# Tuning an Antibody Against a Thioesterase-Like Protein

The target is a Bacteroidota protein containing a fluoroacetyl-CoA-specific thioesterase-like domain. Its site combines several strands, neighbouring loops and a short stretch of helix.

Target sequence: MIVTAHNTAIAMGSGDLSVFATPAMIALMEKAAMELAAQYCEPGQTTVGTRVNVDHKRATAVGIEVEARAELVSQEGRKLTFRVVATDERGEIGSGEHDRFIVDREKFMSKL

Starting antibody Fv: VH: QVQLKESGPGLVAPSQSLSITCTVSGFSLDDWKVNWIRQPPGKGLEWLGMIDWFGKTTYNSALKSRLSITKDNSKSQVFLKMNSLQTDDTARYYCARLDQVPPGASLLGYWGQGTLVTVSA VL: DIQMTQTTSSLSASLGDRVTISCRASHDISNYLNWYQQKPDGTLKLLIYYASSLQSGVPSRFSGSGSGTDYSLTISNLEQEDVATYFCQQSYSKQFTFGGGTKLEIK

Co-folded model of the target and the binder:
């Protein structure tokens, strides 16, 4: 994705600089993990995020492309643990771990 | 500490039904799948079926018409029922927790001690 | 169904030996193969998963190898506690199947 004025820290309220926001980086990482997690779901199942533990190590300017990748590192029953990494044209900008749980779509929504 | 323990009737007459209970501890049946396996005396292992964390079952296709696996998550119990018993259903019956590892490999990581069921007139 | 064959039903070896137990699948199982040890009292434990990965707590003298349809369990430096029956099992299909077992004895 390209960093825009809409996903900067100032725009999202997570800081006062016009740089790629940490919450936006986390959303991109979670999207990558969610898409990979779908391969472990049966029809009627999905995953929900339960933990994010990441570092945002380097700032990225508006107009620069950023990308996130996920790798499944363990599965403990319904719990999936991912390593997540975000990069820009100069290399890694953040990394860490993310947990998701496999849930039944209808049962999960019925308990809200 | 993960544990599984089978409890069964010991002796059953032919044509009757078998009921075995697997009681688990150290993990939740909401989050883990459980399998049933049997071993006739002096013979190999035969997988019977599995129940997943949402209660969906998969059975050995050769035995499917005679098998029912259910569970009660609040009691930490999984139940095996087998109908129309014959003497060749004599076996030690095991329950085992299914674990999964990247890249999606399944394995039977934890086993109960097994319970002997004898089918005899 | 995928048939699993262990052609050696019984094996006798000496303490300190290196033994290899073979397992063949009727279809390519892409390393979805596990090895189990059954002690004489009937207790079962996992040794190897995904053809070659060692389960936690299992001695490093156990190893697994193979691919496709042909797999092996190797026990180096054989010990008295290794007296057991060894089963391979495929998890490639939802219909899990086991090999017939190989009984290992110390002479």
């Amino acid at each position: 994705m390209i960093v825009t004025a809409h996903n900067t820290a100032i725009a999202m309220g997570s800081g006062d600089l016009s740089v790629f926001a940490t919450p936006a980086m986390i959303a991109l990482m979670e999207k990558a993990a969610m898409e990979l997690a779908a391969q472990y779901c049966e029809p009627g199942q999905t995953t929900v995020g339960t933990r994010v533990n990441v570092d945002h190590k380097r700032a990225t300017a508006v107009g620069i492309e950023v990308e996130a990748r996920a790798e499944l590192v363990s599965q403990e029953g319904r719990k999936l643990t991912f390593r997540v990494v975000a990069t820009d044209e100069r290399g890694e900008i953040g990394s860490g771990e993310h947990d998701r749980f496999i849930v039944d779509r209808e049962k999960f929504m019925s308990k809200l | 500490q993960v544990q599984l323990k089978e409890s069964g009737p010991g002796l059953v007459a032919p044509s009757q039904s078998l009921s075995i209970t697997c009681t688990v501890s150290g993990f939740s049946l909401d989050d883990w799948k459980v399998n049933w396996i049997r071993q006739p005396p002096g013979k190999g292992l035969e997988w019977l079926g599995m129940i997943d964390w949402f209660g969906k079952t998969t059975y050995n296709s050769a035995l499917k018409s005679r098998l029912s696996i259910t569970k009660d998550n609040s009691k930490s119990q999984v139940f095996l029922k087998m109908n129309s018993l014959q003497t060749d259903d004599t076996a030690r019956y095991y329950c085992a927790r299914l674990d999964q590892v990247p890249p999606g490999a399944s394995l039977l990581g934890y086993w109960g001690q097994g319970t002997l069921v004898t089918v005899s007139a | 169904d995928i048939q699993m064959t262990q052609t050696t039903s019984s094996l006798s070896a000496s303490l300190g030996d290196r033994v290899t137990i073979s397992c063949r699948a009727s279809h390519d199982i892409s390393n979805y193969l596990n090895w189990y040890q059954q002690k004489p009292d009937g207790t079962l434990k996992l040794l190897i998963y995904y053809a070659s990965s060692l389960q936690s707590g299992v001695p490093s003298r156990f190893s697994g190898s193979g691919s496709g349809t042909d797999y092996s369990l190797t026990i180096s430096n054989l010990e008295q506690e290794d007296v057991a029956t060894y089963f391979c099992q495929q998890s490639y299909s939802k219909q899990f199947t086991f090999g017939g077992g190989t009984k290992l004895e110390i002479k």

All structures and binding effects here are computed predictions, not measurements. Antibody residues are labelled heavy or light, and numbering runs sequentially along each chain. Each round mutates the parent, the best design so far.

## Round 1

What do heavy D30E and G104K do to the starting design?

Result: They are expected to enhance affinity, and both enter the parent. In CDR-H3, lysine rests against target Y40, which glycine only grazes, and neighbouring heavy P103 gains a backbone hydrogen bond to Y40. Heavy position 30, in CDR-H1, keeps its backbone bond to target R78. The new contacts suggest lysine helps, though neither mutation is tested alone.

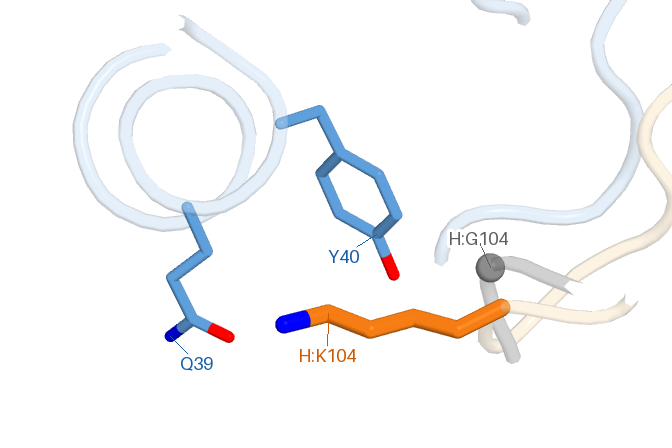
Heavy G104K near target Q39 and Y40, with the old residue gray, the new orange and the target blue. These views use one predicted model apiece and draw its polar contacts as dashes; a bond that most other predictions lack is treated as absent in the text.

## Round 2

How does the parent respond to heavy Q100Y and P103S in CDR-H3?

Result: The pair is expected to reduce affinity sharply and is dropped. In the parent, heavy Q100 lies against and hydrogen-bonds to target Q75, while heavy P103 bonds to target Y40. The variant cannot be placed reliably, so a poor fit for the bulkier tyrosine is only a possibility.

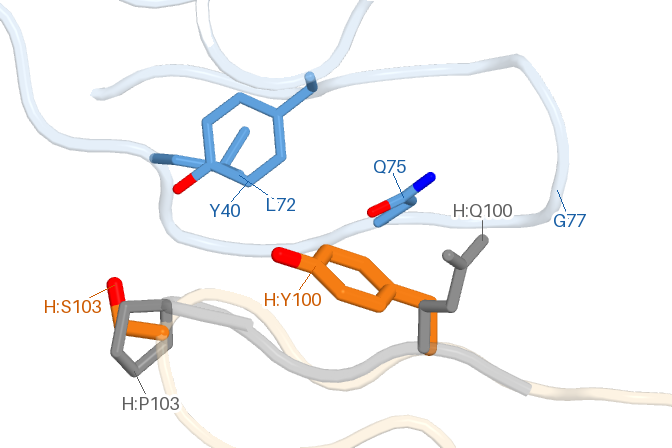
Heavy Q100Y and P103S, laid onto the parent's pose, with target Y40, L72, Q75 and G77.

## Round 3

What if two tryptophans change together, through heavy W32N and W53D?

Result: A large reduction in affinity is expected, so the parent stays. Heavy W32 covers target E76 and G77, and heavy W53, in CDR-H2, covers target G77, R78 and I102. No dependable binding arrangement emerges, plausibly because small polar side chains cannot replace those broad rings.

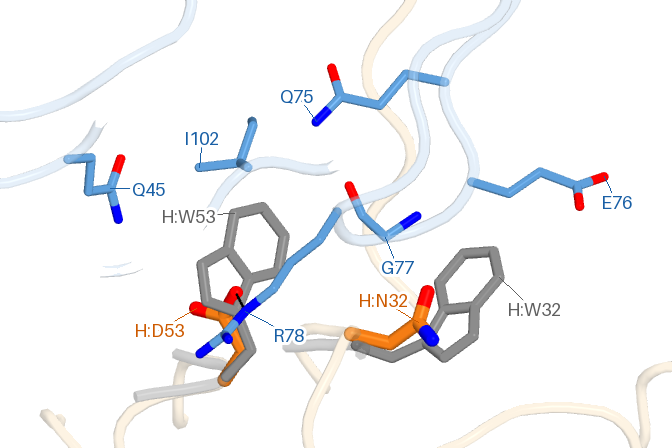
Heavy W32N and W53D near target E76, G77, R78 and I102.

## Round 4

What follows from heavy K56R with light K94E?

Result: Predicted affinity is about unchanged, and neither is kept. Arginine in CDR-H2 preserves the salt bridge to target E42, adds another to target D104 and bonds to the backbone of target P43. Light position 94, in CDR-L3, loses its faint contact with E42. Placing an acid near that acid may offset arginine's gains.

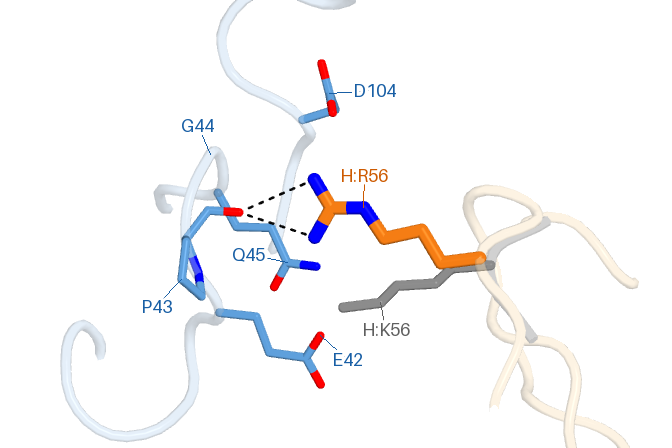
Heavy K56R near target E42, P43 and D104.

## Round 5

How do heavy W53F and P102V fare?

Result: They are expected to leave affinity roughly level, and the parent stands. Phenylalanine still meets target G77 and R78 but loses I102, while valine matches proline's contacts with target L72, V73 and S74. Heavy K56 also loses its salt bridge to target E42. These nonpolar replacements apparently preserve enough packing here.

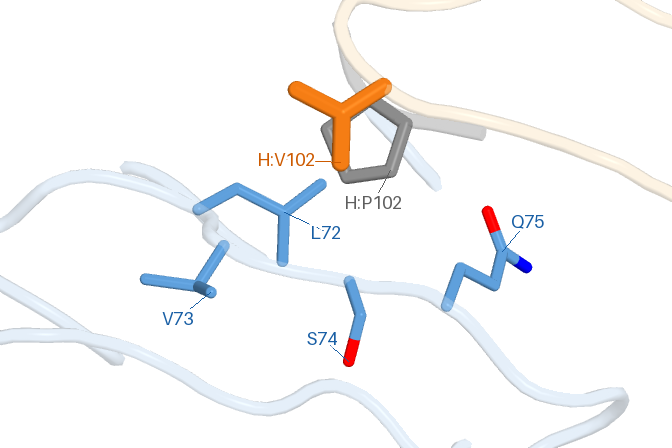
Heavy P102V beside target L72, V73, S74 and Q75.

## Round 6

What comes of two new glutamates, heavy D31E and P102E?

Result: They are expected to reduce affinity greatly and are discarded. The parent's heavy D31 holds target R78 through a salt bridge and a backbone-to-backbone hydrogen bond. The variant's placement is uncertain. A longer acid might disturb that pairing, or a charge replacing proline might sit poorly against nonpolar target L72 and V73.

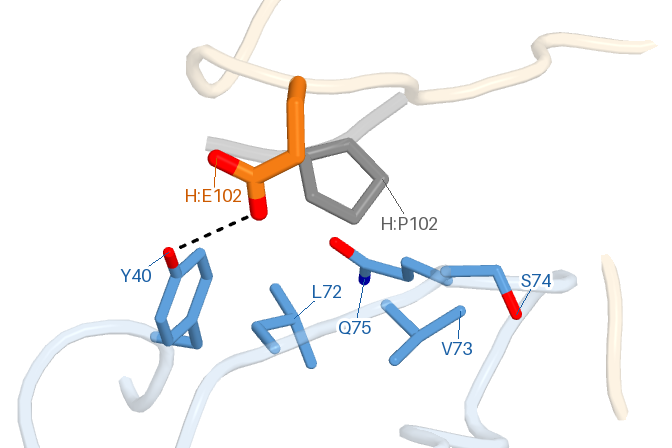
Heavy P102E near target Y40 and L72 through Q75.

## Round 7

How does heavy W32N perform alongside heavy P102W?

Result: Predicted affinity falls steeply, leaving the parent in place. Asparagine removes the ring lying over target E76 and G77, while tryptophan may crowd the target strand from L72 to S74, where compact proline fits. Without a trustworthy model of the complex, neither explanation can be confirmed.

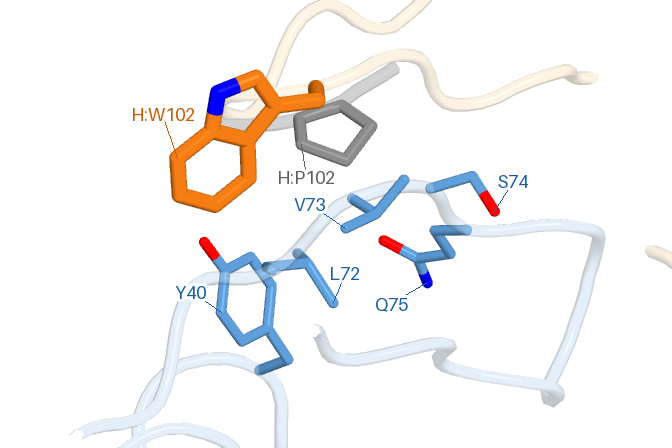
Heavy P102W with target Y40 and L72 through Q75.

## Round 8

What is the effect of heavy D31G and P103L?

Result: This combination is expected to reduce affinity severely and is set aside. Glycine removes the acid that pairs with target R78, a plausible cost. Leucine replaces a proline whose backbone bonds to target Y40, but the variant's position is too uncertain to show whether that bond survives.

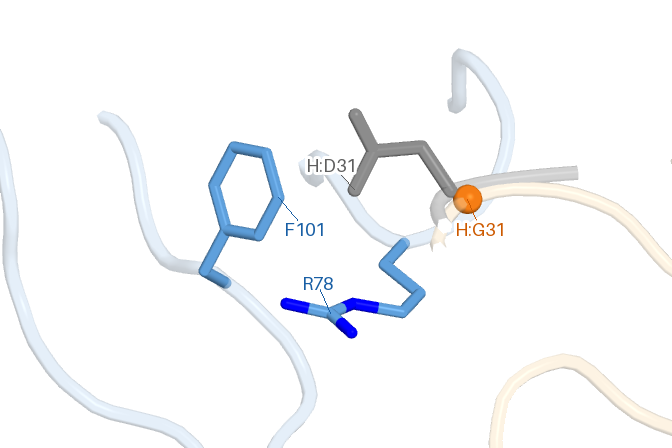
Heavy D31G near target R78 and F101.

## Round 9

Where do heavy W53Y and L107Y take the design?

Result: Enhanced affinity is expected, and both are carried forward. Heavy Y53 gives up target I102 but keeps aromatic packing on G77 and R78 and adds a hydrogen bond to the G77 backbone. Heavy position 107, in CDR-H3, makes no stable contact before or after, so Y53 is the likelier contributor.

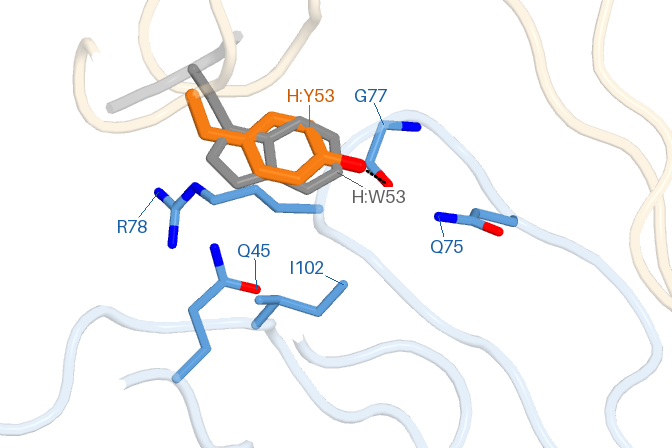
Heavy W53Y near target G77, R78 and I102.

## Round 10

What happens when heavy P102V accompanies light Q95L?

Result: The pair is expected to reduce affinity and is not retained. Valine keeps proline's contacts with target L72, V73 and S74, and light position 95, in CDR-L3, has no lasting target contact in either form. The contacts do not explain the decline.

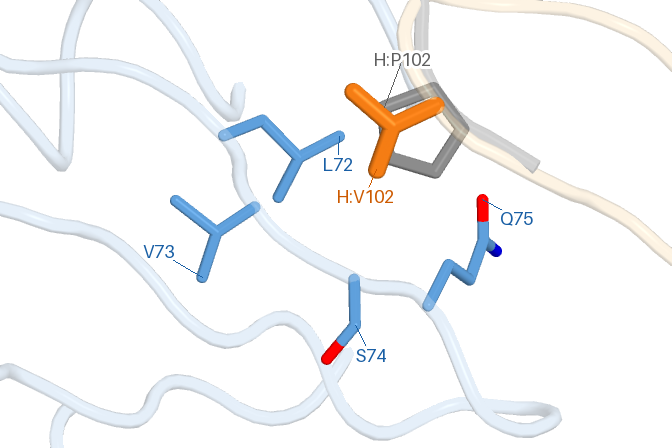
Heavy P102V alongside target L72 through Q75.

## Round 11

What if both adjacent prolines change, through heavy P102A and P103L?

Result: Much lower affinity is predicted, so both prolines stay. Alanine leaves the target strand from L72 to S74, leucine loses the backbone bond to target Y40, and each merely brushes Y40. Proline restricts backbone motion, so removing both may let the loop shift.

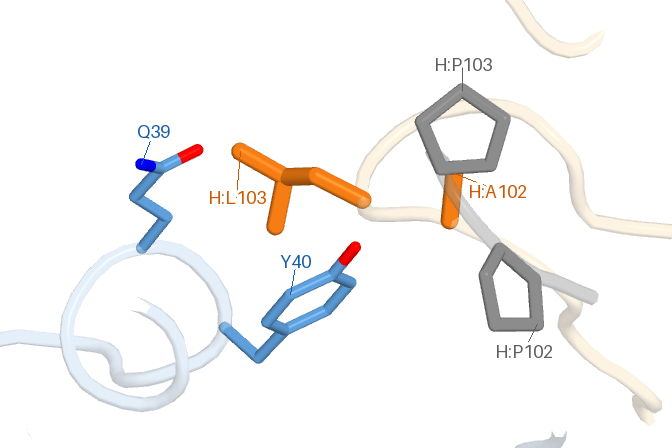
Heavy P102A and P103L near target Q39 and Y40, with the parent laid onto the new pose.

## Round 12

How do two histidines, heavy F54H and P102H, compare with the parent?

Result: They are expected to reduce affinity substantially and are rejected. In CDR-H2, heavy F54 contacts target Q45, R78, I102, V103 and D104; histidine retains only Q45 and D104, perhaps being too polar for the rest. Heavy H102 meets target Y40 and L72 but loses V73 and S74, and heavy P103 trades its Y40 bond for packing.

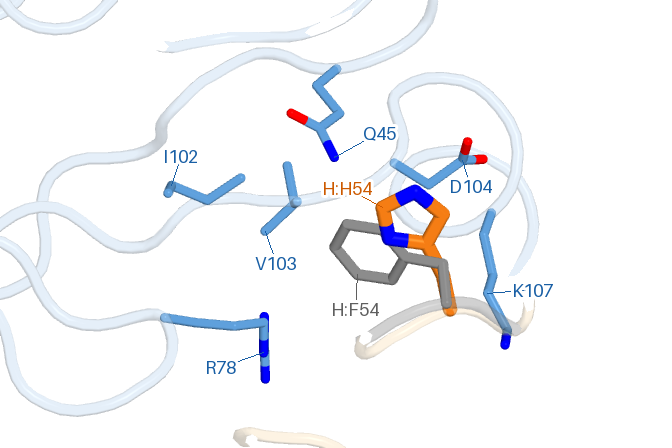
Heavy F54H among target Q45, R78, I102, V103 and D104.

## Round 13

What do heavy D31T and P102N bring?

Result: Reduced affinity is expected, and the parent remains. Threonine keeps the backbone bond to target R78 and touches G77 but cannot form the salt bridge. Asparagine only skims target L72 and Q75. Heavy Y53 and P103 lose their hydrogen bonds, and new P103 packing against target Y40 and Q75 apparently cannot compensate.

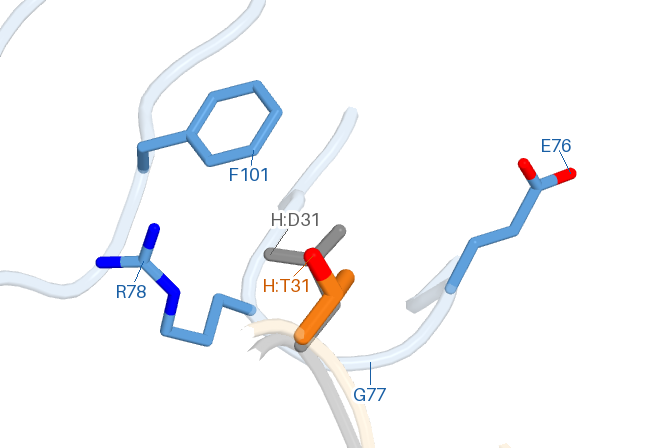
Heavy D31T near target E76, G77, R78 and F101.

## Round 14

How does the design respond to heavy K33Q and Q100N?

Result: These mutations are expected to reduce affinity and go no further. Asparagine still touches target Q75 but loses the hydrogen bond, probably because it is one carbon shorter. Heavy position 33, in CDR-H1, has no consistent contact either way, though an indirect effect is possible.

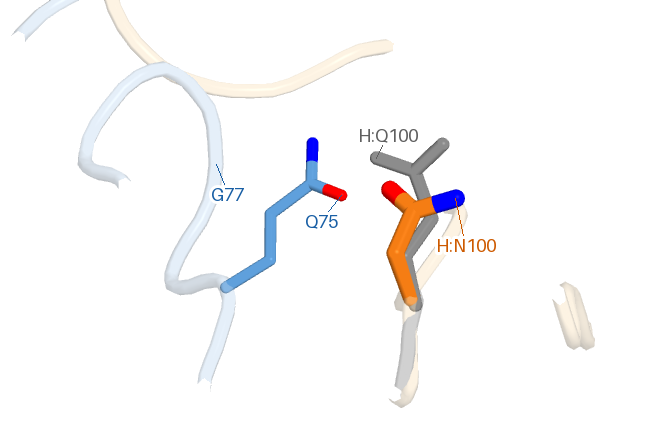
Heavy Q100N beside target Q75 and G77.

## Round 15

What does heavy E30G do together with heavy P102V?

Result: Affinity is expected to drop far below the parent's, so neither is adopted. Glycine preserves the backbone bond to target R78, but valine now reaches only target L72, losing V73 and S74. Added flexibility in both loops may be responsible.

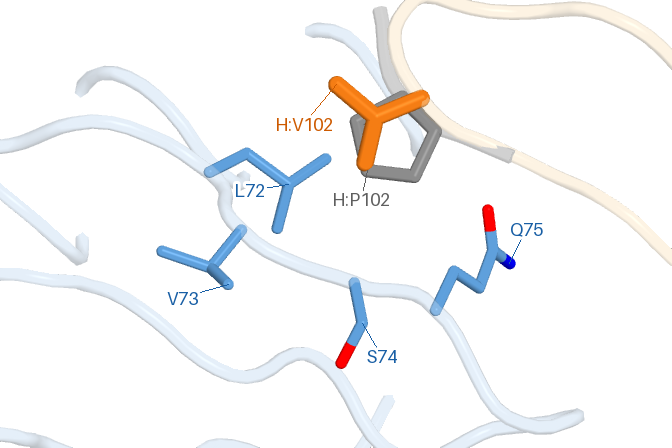
Heavy P102V near target L72, V73, S74 and Q75.

## Round 16

What follows when heavy Y53W is paired with heavy Q100N?

Result: The change is expected to reduce affinity, and the parent holds. Tryptophan regains target I102 but forfeits the bond to the G77 backbone, while asparagine again touches target Q75 without bonding. Both lost hydrogen bonds may contribute.

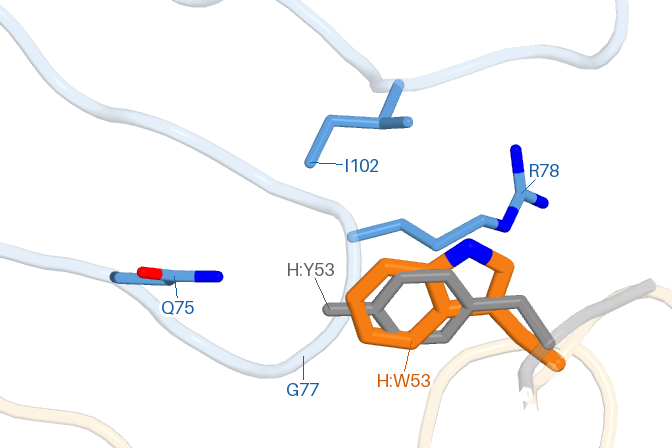
Heavy Y53W with target Q75, G77, R78 and I102.

## Round 17

How do heavy V101G and P103L affect binding?

Result: They are expected to enhance affinity, and both are kept. Glycine lightly touches target Y40, L72 and Q75, whereas valine has no stable contact. Leucine preserves the backbone bond to Y40, and heavy P102 loses target V73. Glycine may let CDR-H3 settle differently, but the contacts alone do not explain the gain.

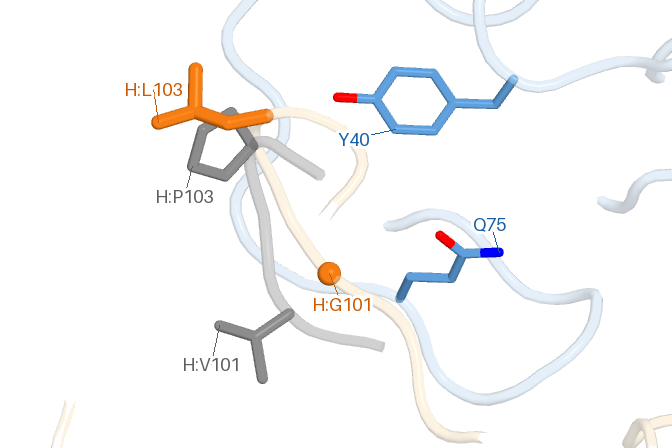
Heavy V101G and P103L near target Y40 and Q75.

## The final design and what the target favors

Round 17 gives the best design, carrying heavy D30E, W53Y, V101G, P103L, G104K and L107Y. Together these are expected to enhance affinity greatly over the start, and the interface is confidently modelled.

Final sequence: VH: QVQLKESGPGLVAPSQSLSITCTVSGFSLEDWKVNWIRQPPGKGLEWLGMIDYFGKTTYNSALKSRLSITKDNSKSQVFLKMNSLQTDDTARYYCARLDQGPLKASYLGYWGQGTLVTVSA VL: DIQMTQTTSSLSASLGDRVTISCRASHDISNYLNWYQQKPDGTLKLLIYYASSLQSGVPSRFSGSGSGTDYSLTISNLEQEDVATYFCQQSYSKQFTFGGGTKLEIK

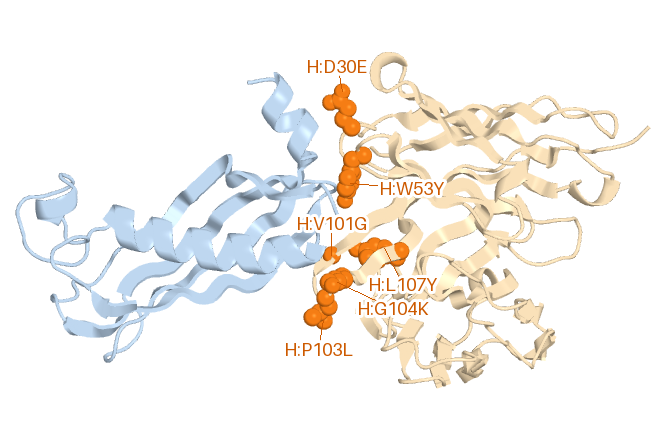
The final complex, with the target pale blue, the antibody pale orange and side chains differing from the start as orange spheres.

Around target G77 and R78, the predictions favor an acid among aromatic rings. Heavy D31 pairs with R78, heavy E30 adds a backbone bond, and heavy W32, Y53 and F54 supply packing, with Y53 also bonding to G77. Elsewhere, positive light K94 forms a salt bridge with target E42.

In heavy CDR-H3, they favor glutamine at 100 to reach target Q75 and proline at 102 against target L72 and S74. Heavy position 103 bonds to target Y40 through its backbone and accepts leucine alongside heavy G101, although other pairings fare poorly. The long side chain of heavy K104 lies against target Y40 and bonds to the backbone of target Q39.

Because every round pairs two mutations, individual preferences remain inferences. Still, the predictions argue against replacing the aromatics with smaller polar residues, removing the charge of heavy D31, shortening heavy Q100 or substituting heavy P102, where even valine is tolerated in only one pairing.